Editing a Nanobody Against an IrrE N-Terminal-Like Domain

How does a small binding domain hold a surface that is greasy in the middle and charged around the rim? The target here, an IrrE N-terminal-like domain-containing protein from Actinomycetes, poses that problem. Its strands present F50, A52, L61, Y63, Y72 and V109, which favor nonpolar or aromatic partners. Around them stand acidic E53, E70 and D107 and basic R75 and R111, which favor partners of opposite charge.

Target sequence: MSSPLLKLPVNTIRQNANEMAREILDEFWPERFLPVDPVQIARDMGVEVFSAELGNDVFGLIYGTPGGAEIYIDRDQPPNRYRFSVAHELGHYVEHSERPGPAAEMDYVDRRSDEDRGSPEEVYANQFAGALLMPEKELRAERARGLNDVQLARLFGVSLSALQYRLQLLGA

The binder is a nanobody, a single antibody domain that makes contact mainly through three loops, CDR1 to CDR3. Its residues are numbered sequentially along the chain shown, not by an antibody scheme.

Starting binder sequence: QVQLVESGGGLVQAGGSLRLSCAASGSTEGAKDRGWYRQAPGKQRELVAAILISDIIVYADSVKGRFTLSRDNAKNTVYLQMNSLKPEDTAVYYCNVKGSAEYWGQGTQVTVSS

Modelled complex:
């Protein structure tokens, strides 16, 4: 089955990912405490999260199960990258949940060497992860309080480069 | 419908080896992972080793380097070779297959004496 995302402009894919991240936060993280905990959100959605040594190339994977899905994340990542990897795989889950068919048909293996980083699915998953971990309202509020980029990255539990990319996208 | 039959458990001295087998009867078409979990008395069930999608094999930290997971597709069987066994490996070991449905074996006892 070909991806329904292949027929969408990139800006639409990003807007859809942003909206889904907002909906997930509203439902599963309504108090908006920082940093956002993607592992807890995944578990509350029926998605199990495991840490394991996945080898030298795989940073994460996800596949559907009768009860929801299982995420495996490579444990040899710094904590902020680990958190982003969880959010990324959860992005695949929520995107796939909008497709017809059983959840058990979903699987993704995300490799560090993957040359398909620009694929629609990867664009969606990366945008979702950024929006989930760095929600726009909270990010703008903390910037207005005077926090610099390094302080924001620490507060939101993300890398400096991820934070700076998010700020660029938001025009902040 | 799938039934999982474990074998190879037993009593062994520390430093010894055991090989667990899990034969599946019926079709495992659509299986996403196959592997082994274990549960020691008073503890939660934990993953020991599994073959995941794309043939990625994972191990719990506590068994890495000592246990080896393999499979024989012709026999529809997954094996867990357990070397350098320690008393803390004592547990009931359960075979598991996940896909469109989830199946568990009845478990096989492994006891490692000092």
């Amino acid at each position: 089955m070909s991806s329904p995302l292949l027929k969408l402009p990139v800006n639409t894919i990003r807007q859809n990912a942003n909206e889904m991240a907002r909906e997930i936060l509203d439902e599963f993280w309504p108090e908006r405490f920082l940093p956002v905990d993607p592992v807890q959100i995944a578990r509350d959605m029926g998605v199990e999260v495991f840490s394991a040594e996945l080898g030298n190339d795989v940073f994460g994977l996800i596949y559907g199960t009768p009860g929801g899905a299982e995420i495996y994340i490579d444990r040899d990542q710094p904590p902020n990258r680990y958190r982003f990897s969880v959010a990324h795989e959860l992005g695949h889950y929520v995107e796939h949940s909008e497709r017809p068919g059983p959840a058990a048909e979903m699987d993704y293996v995300d490799r560090r060497s993957d040359e398909d980083r620009g694929s629609p699915e990867e664009v969606y998953a990366n945008q979702f992860a950024g929006a989930l971990l760095m929600p726009e309202k909270e990010l703008r509020a903390e910037r207005a309080r005077g926090l610099n980029d390094v302080q924001l990255a620490r507060l939101f539990g993300v890398s400096l480069s991820a934070l700076q990319y998010r700020l660029q996208l938001l025009g902040a | 419908q799938v039934q999982l039959v474990e074998s190879g458990g037993g009593l062994v001295q520390a430093g010894g080896s055991l090989r667990l087998s899990c034969a599946a009867s019926g079709s495992t078409e659509g299986a996403k992972d196959r592997g082994w979990y274990r549960q020691a008395p008073g503890k939660q069930r934990e993953l020991v080793a599994a073959i995941l999608i794309s043939d990625i094999i994972v191990y719990a930290d506590s068994v890495k380097g000592r246990f080896t997971l393999s499979r024989d597709n012709a026999k529809n069987t997954v094996y867990l070779q357990m070397n350098s066994l320690k008393p803390e490996d004592t547990a009931v070991y359960y075979c598991n297959v996940k896909g469109s449905a989830e199946y568990w074996g009845q478990g096989t006892q492994v006891t490692v004496s000092s």

In the starting model, CDR2 residues L52, I53, I56 and V58 cover the nonpolar strands, while K32 in CDR1, K98 in CDR3 and the framework residues D61 and K64 pair with target charges. Each candidate below is compared with the baseline, the best design so far. Everything reported here, structures and outcomes alike, is a computed prediction of binding; none of it was measured in an assay.

The first candidate is I56F, in CDR2. It is predicted to be a regression from the baseline, which stays as it was. I56 lies against the target's V58, L61 and V109. The model does not place F56 reliably, so its contacts are unknown. Phenylalanine is nonpolar too, so its greater bulk may be what this spot resists.

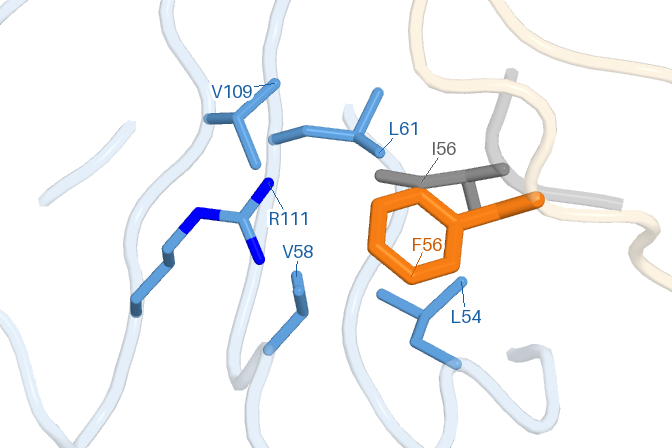
Close-up of I56F, with the old side chain gray, the new one orange and target residues including V58, L61 and V109 blue. In every panel, a dashed line is a polar contact in that particular model; a bond that most other predictions lack is treated as absent in the text.

The next candidate is I53S, also in CDR2. Were the binder to take on this edit, the predicted result would be a loss of binding, so the baseline keeps I53. That isoleucine touches the target's L61, Y63, D107 and V109, a largely nonpolar group. S53 has no reliable modelled position, but a small polar side chain probably covers such a surface poorly.

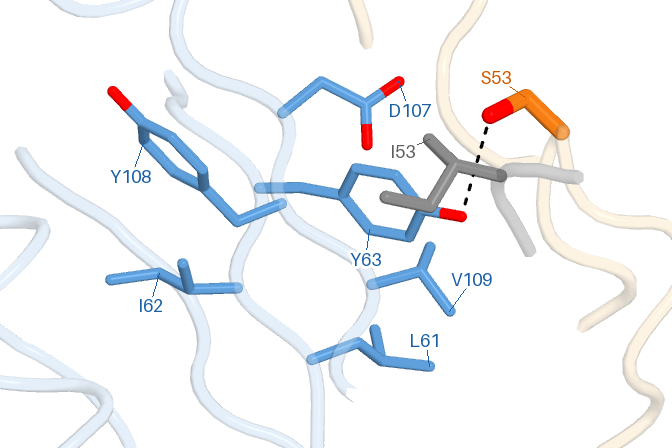
Close-up of I53S beside target residues L61, Y63, D107 and V109.

I53V tries a gentler change at the same position. In this model, it appears to leave the binder worse at binding the target, and I53 stays. Valine keeps the nonpolar character of isoleucine but is slightly smaller. Its placement is again uncertain; the likeliest reading is that some of the contact with L61, Y63, D107 and V109 depends on size.

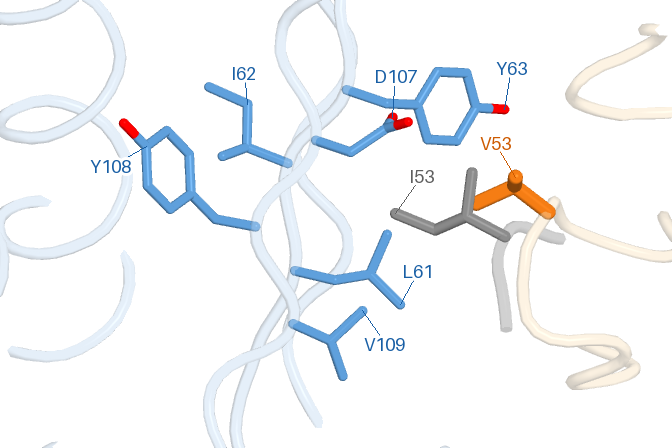
Close-up of I53V beside target residues L61, Y63, D107 and V109.

The next candidate, G99H, moves to CDR3. In the event of this edit, predicted affinity for the target will probably decrease, and the baseline is unchanged. G99 has no side chain beyond a hydrogen and only grazes the target's T65, P66 and A104. The model cannot settle where H99 goes. A bulky ring may simply be too large for this close approach.

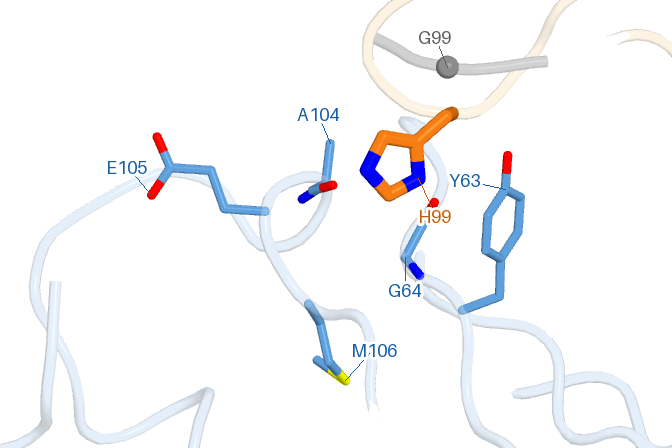
Close-up of G99H beside target residues Y63, G64, A104, E105 and M106.

I53Q returns to CDR2. Checked in silico, it looks like a binder downgrade, and I53 remains in the baseline. Glutamine is not much different in size from isoleucine, but it is polar. Its pose is unresolved, so the explanation is tentative: facing the target's L61, Y63 and V109, a polar amide probably gives up nonpolar contact.

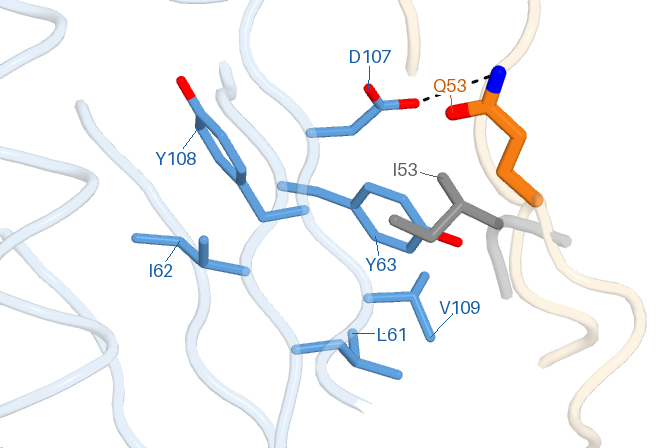
Close-up of I53Q beside target residues L61, Y63, D107 and V109.

The next candidate is V58Y, near the end of CDR2. With this edit in place, the binder plausibly binds the target better, by the model's estimate, and V58Y is carried into the baseline. The binder's V58 reaches only the target's A52. Y58 keeps that contact and adds F50 and Y72. A larger aromatic side chain probably suits these aromatic neighbors.

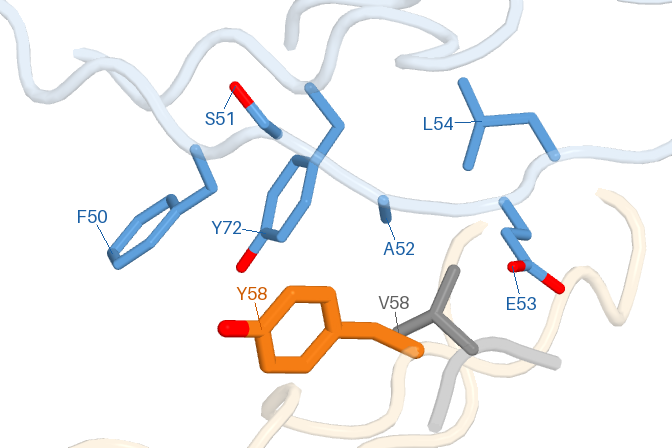
Close-up of V58Y beside target residues F50, A52 and Y72.

K98H changes a CDR3 lysine. Against the target, it is predicted to be a large regression from the baseline, which keeps K98. The lysine lies along the target's E70 and forms a salt bridge with it. H98 is not placed with confidence. Histidine is shorter and mostly uncharged at neutral pH, so it is probably a weaker partner for that acid.

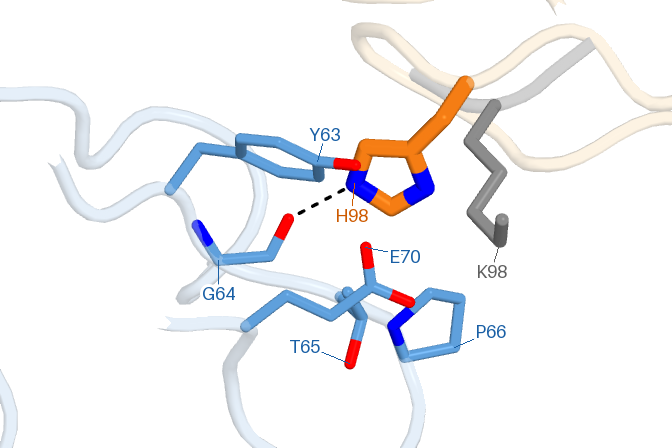
Close-up of K98H beside target residues Y63, T65, P66 and E70.

K32V changes a CDR1 lysine. Were the binder to take on this edit, the predicted result would be a severe loss of binding, and K32 is retained. K32 does several jobs: it rests against the target's Y63, hydrogen-bonds to the backbone of A104 and M106, and forms a salt bridge with D107. V32 has no dependable pose, but valine can offer neither the charge nor the side-chain hydrogen bonds.

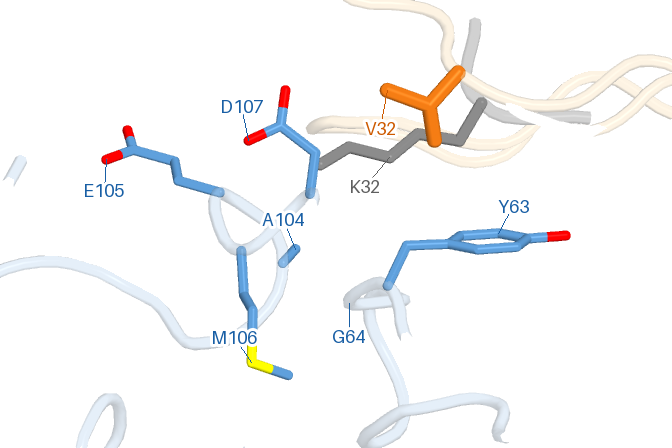
Close-up of K32V beside target residues Y63, A104, M106 and D107.

D33W changes the neighboring CDR1 residue. In this model, it appears to leave the binder worse at binding the target, so D33 stays. D33 touches and hydrogen-bonds to the target's Y63, though its negative charge sits near that of E70. W33 still touches Y63, but its hydrogen bond goes to Y72 instead. Elsewhere, K98 no longer lies against E70, K64 no longer lies against E53, and K32 loses its bond to the M106 backbone. The bulky ring probably disturbs these neighbors.

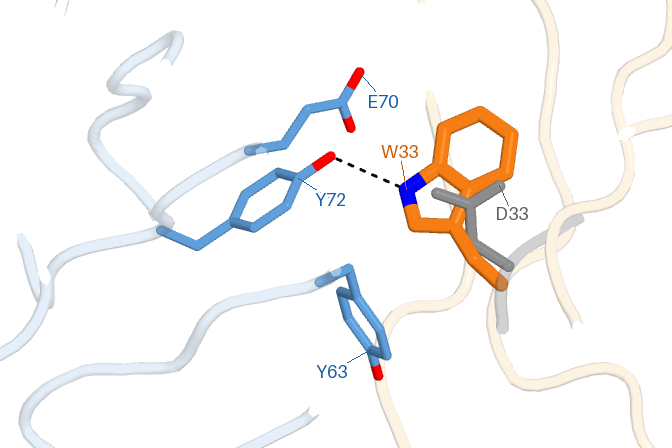
Close-up of D33W beside target residues Y63, E70 and Y72.

I57M sits in CDR2, between two residues already discussed. In the event of this edit, predicted affinity for the target will probably stay about where it is, and the baseline keeps I57. The isoleucine has no steady contact with the target, and M57 only brushes E53. An edit that exchanges one nonpolar side chain for another at the margin has little to gain or lose.

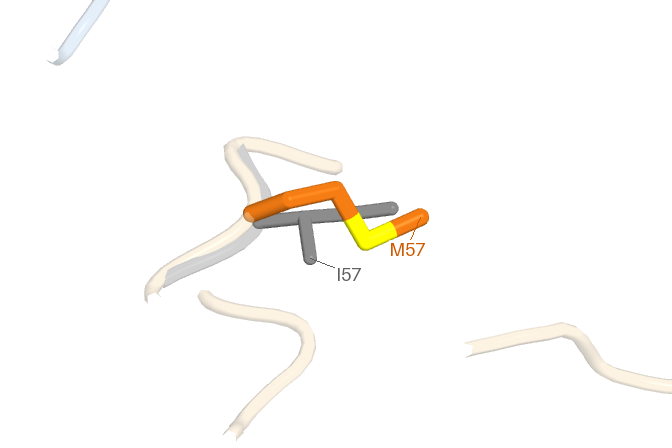
Close-up of I57M, where no target residue is close enough to be drawn.

D33P tests CDR1 again. Checked in silico, it looks like a major binder downgrade, and D33 stays. P33 makes no steady contact with the target, so the hydrogen bond to Y63 is gone. K32 also loses Y63, the M106 backbone and its salt bridge with D107. New links, including R34 to E70 and K98 to D107, do not make up for this in the prediction. Proline's rigid ring may force the loop into another shape.

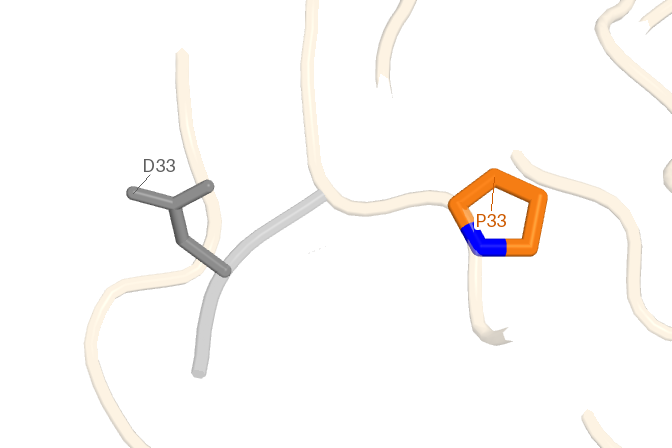
Close-up of D33P, with the old binder laid onto the new pose and no target residue close enough to be drawn.

S54E changes a small polar residue in CDR2. With this edit in place, the binder plausibly binds the target much better, by the model's estimate, and S54E joins V58Y in the baseline. S54 makes only slight contact with the target's V109 and R111. E54 lies against V109 and forms a salt bridge with R111, and the binder's I56 regains contact with V109. The new pairing of opposite charges is the likeliest source of the gain.

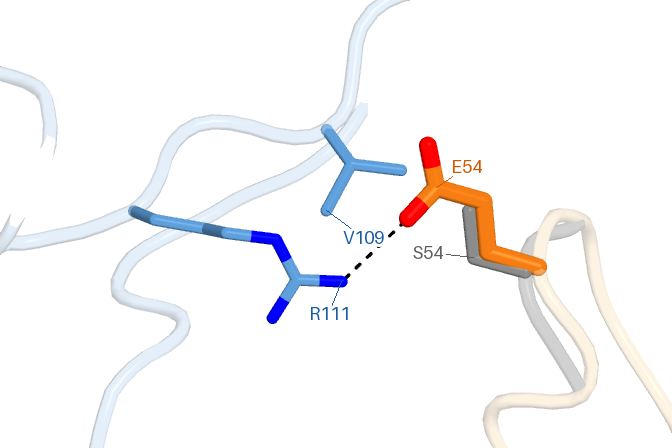
Close-up of S54E beside target residues V109 and R111.

E54M then replaces that glutamate. Against the target, it is predicted to be a large regression from the baseline, which keeps E54. M54 still lies against V109 but cannot form the salt bridge with R111. I53 also loses D107, and I56 loses V58 and L61. Since contact with V109 survives, the missing negative charge probably matters more than nonpolar cover here.

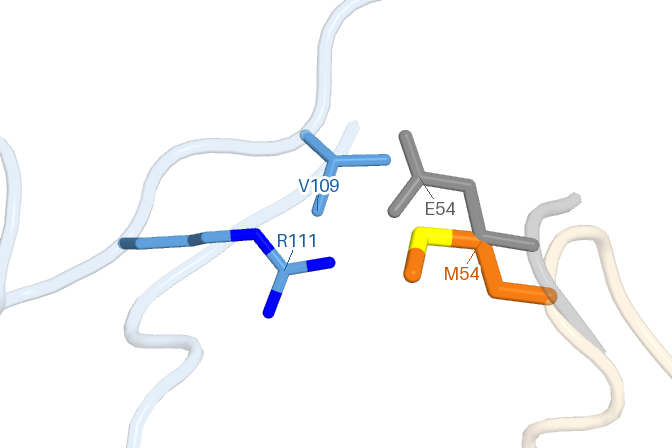
Close-up of E54M beside target residues V109 and R111.

D33S brings a third replacement at this CDR1 position. Were the binder to take on this edit, the predicted result would be an improvement in binding, and D33S enters the baseline. S33 keeps both the contact and the hydrogen bond with the target's Y63, while removing the negative charge near E70. That relief from repulsion is a plausible reason, though small contacts made by I53 and K98 are lost.

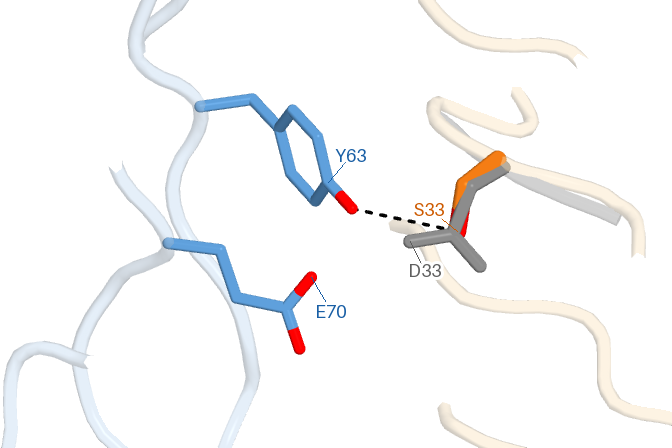
Close-up of D33S beside target residues Y63 and E70.

E102S is in CDR3. In this model, it appears to leave the binder about as good at binding the target as before, so the baseline keeps E102. The glutamate lies against the target's P66, and S102 only skims it, while I53 gains contact with Y63. Because P66 is uncharged, E102 probably draws little benefit from its charge.

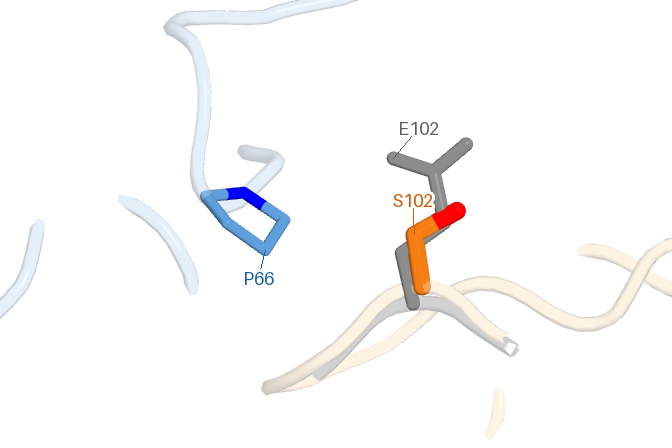
Close-up of E102S beside target residue P66.

G99S revisits the CDR3 glycine. In the event of this edit, predicted affinity for the target will probably hold roughly steady, and G99 stays. S99 has only a slight contact with P66. S33 loses its hydrogen bond to Y63, but K32 regains one to the M106 backbone, and L52 and I53 both reach Y63. These gains and losses may roughly cancel.

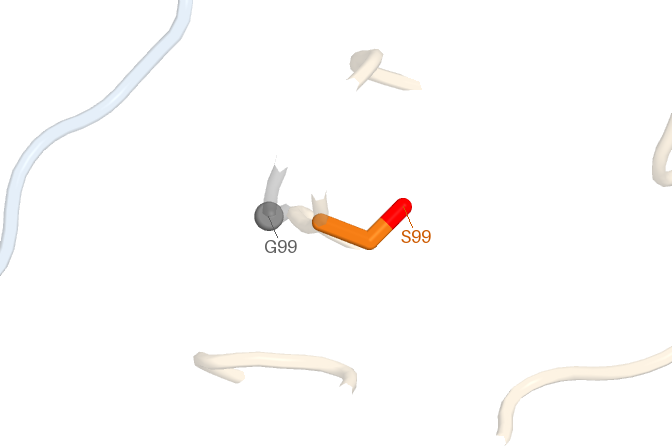
Close-up of G99S, where no target residue is close enough to be drawn.

L52F enlarges a nonpolar CDR2 residue. Checked in silico, it looks like a major binder downgrade, and L52 stays. L52 touches the target's L61 and Y72; F52 keeps both and adds Y63. Yet S33 loses its hydrogen bond to Y63, L47 loses F50, and I53 loses L61. The larger ring probably gains its own contact at its neighbors' expense.

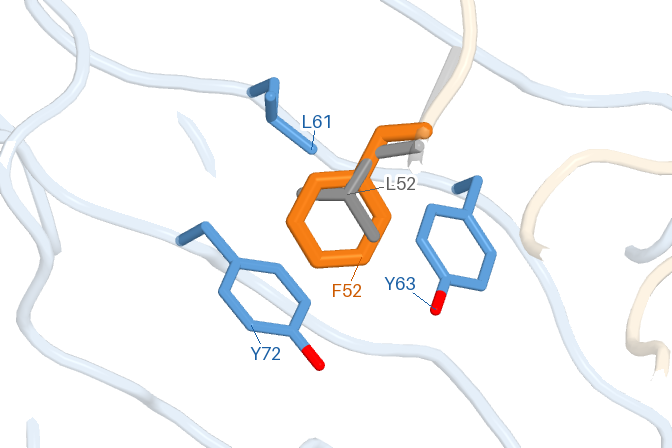
Close-up of L52F beside target residues L61, Y63 and Y72.

The best design overall is therefore the starting binder with V58Y + S54E + D33S, predicted to bind far better than the start. The model places its interface with confidence.

Best binder sequence: QVQLVESGGGLVQAGGSLRLSCAASGSTEGAKSRGWYRQAPGKQRELVAAILIEDIIYYADSVKGRFTLSRDNAKNTVYLQMNSLKPEDTAVYYCNVKGSAEYWGQGTQVTVSS

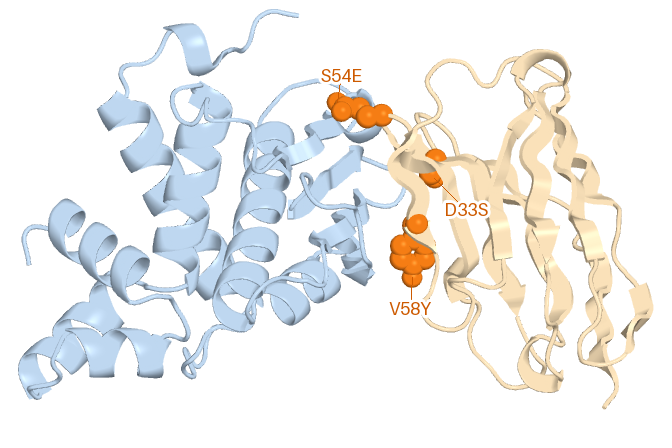
The whole final complex, with the target pale blue, the binder pale orange and the side chains that differ from the start shown as orange spheres.

What does this target want from a binder? The predictions favor a closely fitted nonpolar center ringed by matched charges. Positions 52, 53 and 56 carry the center. Leucine is favored at 52 and isoleucine at 53 and 56; phenylalanine fares worse at 52 and 56, as do smaller or polar side chains at 53. Position 58 favors tyrosine over valine, beside F50, A52 and Y72.

At the rim, the predictions favor lysine at 32 for D107 and the nearby backbone, lysine at 98 for E70, and glutamate at 54 for R111. D61 and K64 form salt bridges with R75 and E53, but no edit tests them. Position 33 favors a small, uncharged side chain that can hydrogen-bond to Y63; tryptophan and proline, though uncharged, both fare worse. Positions 57 and 102 tolerate the single change tried at each, and 99 accepts serine but not histidine. The things to avoid are extra bulk in the packed center, lost charge opposite D107, E70 or R111, and negative charge facing E70.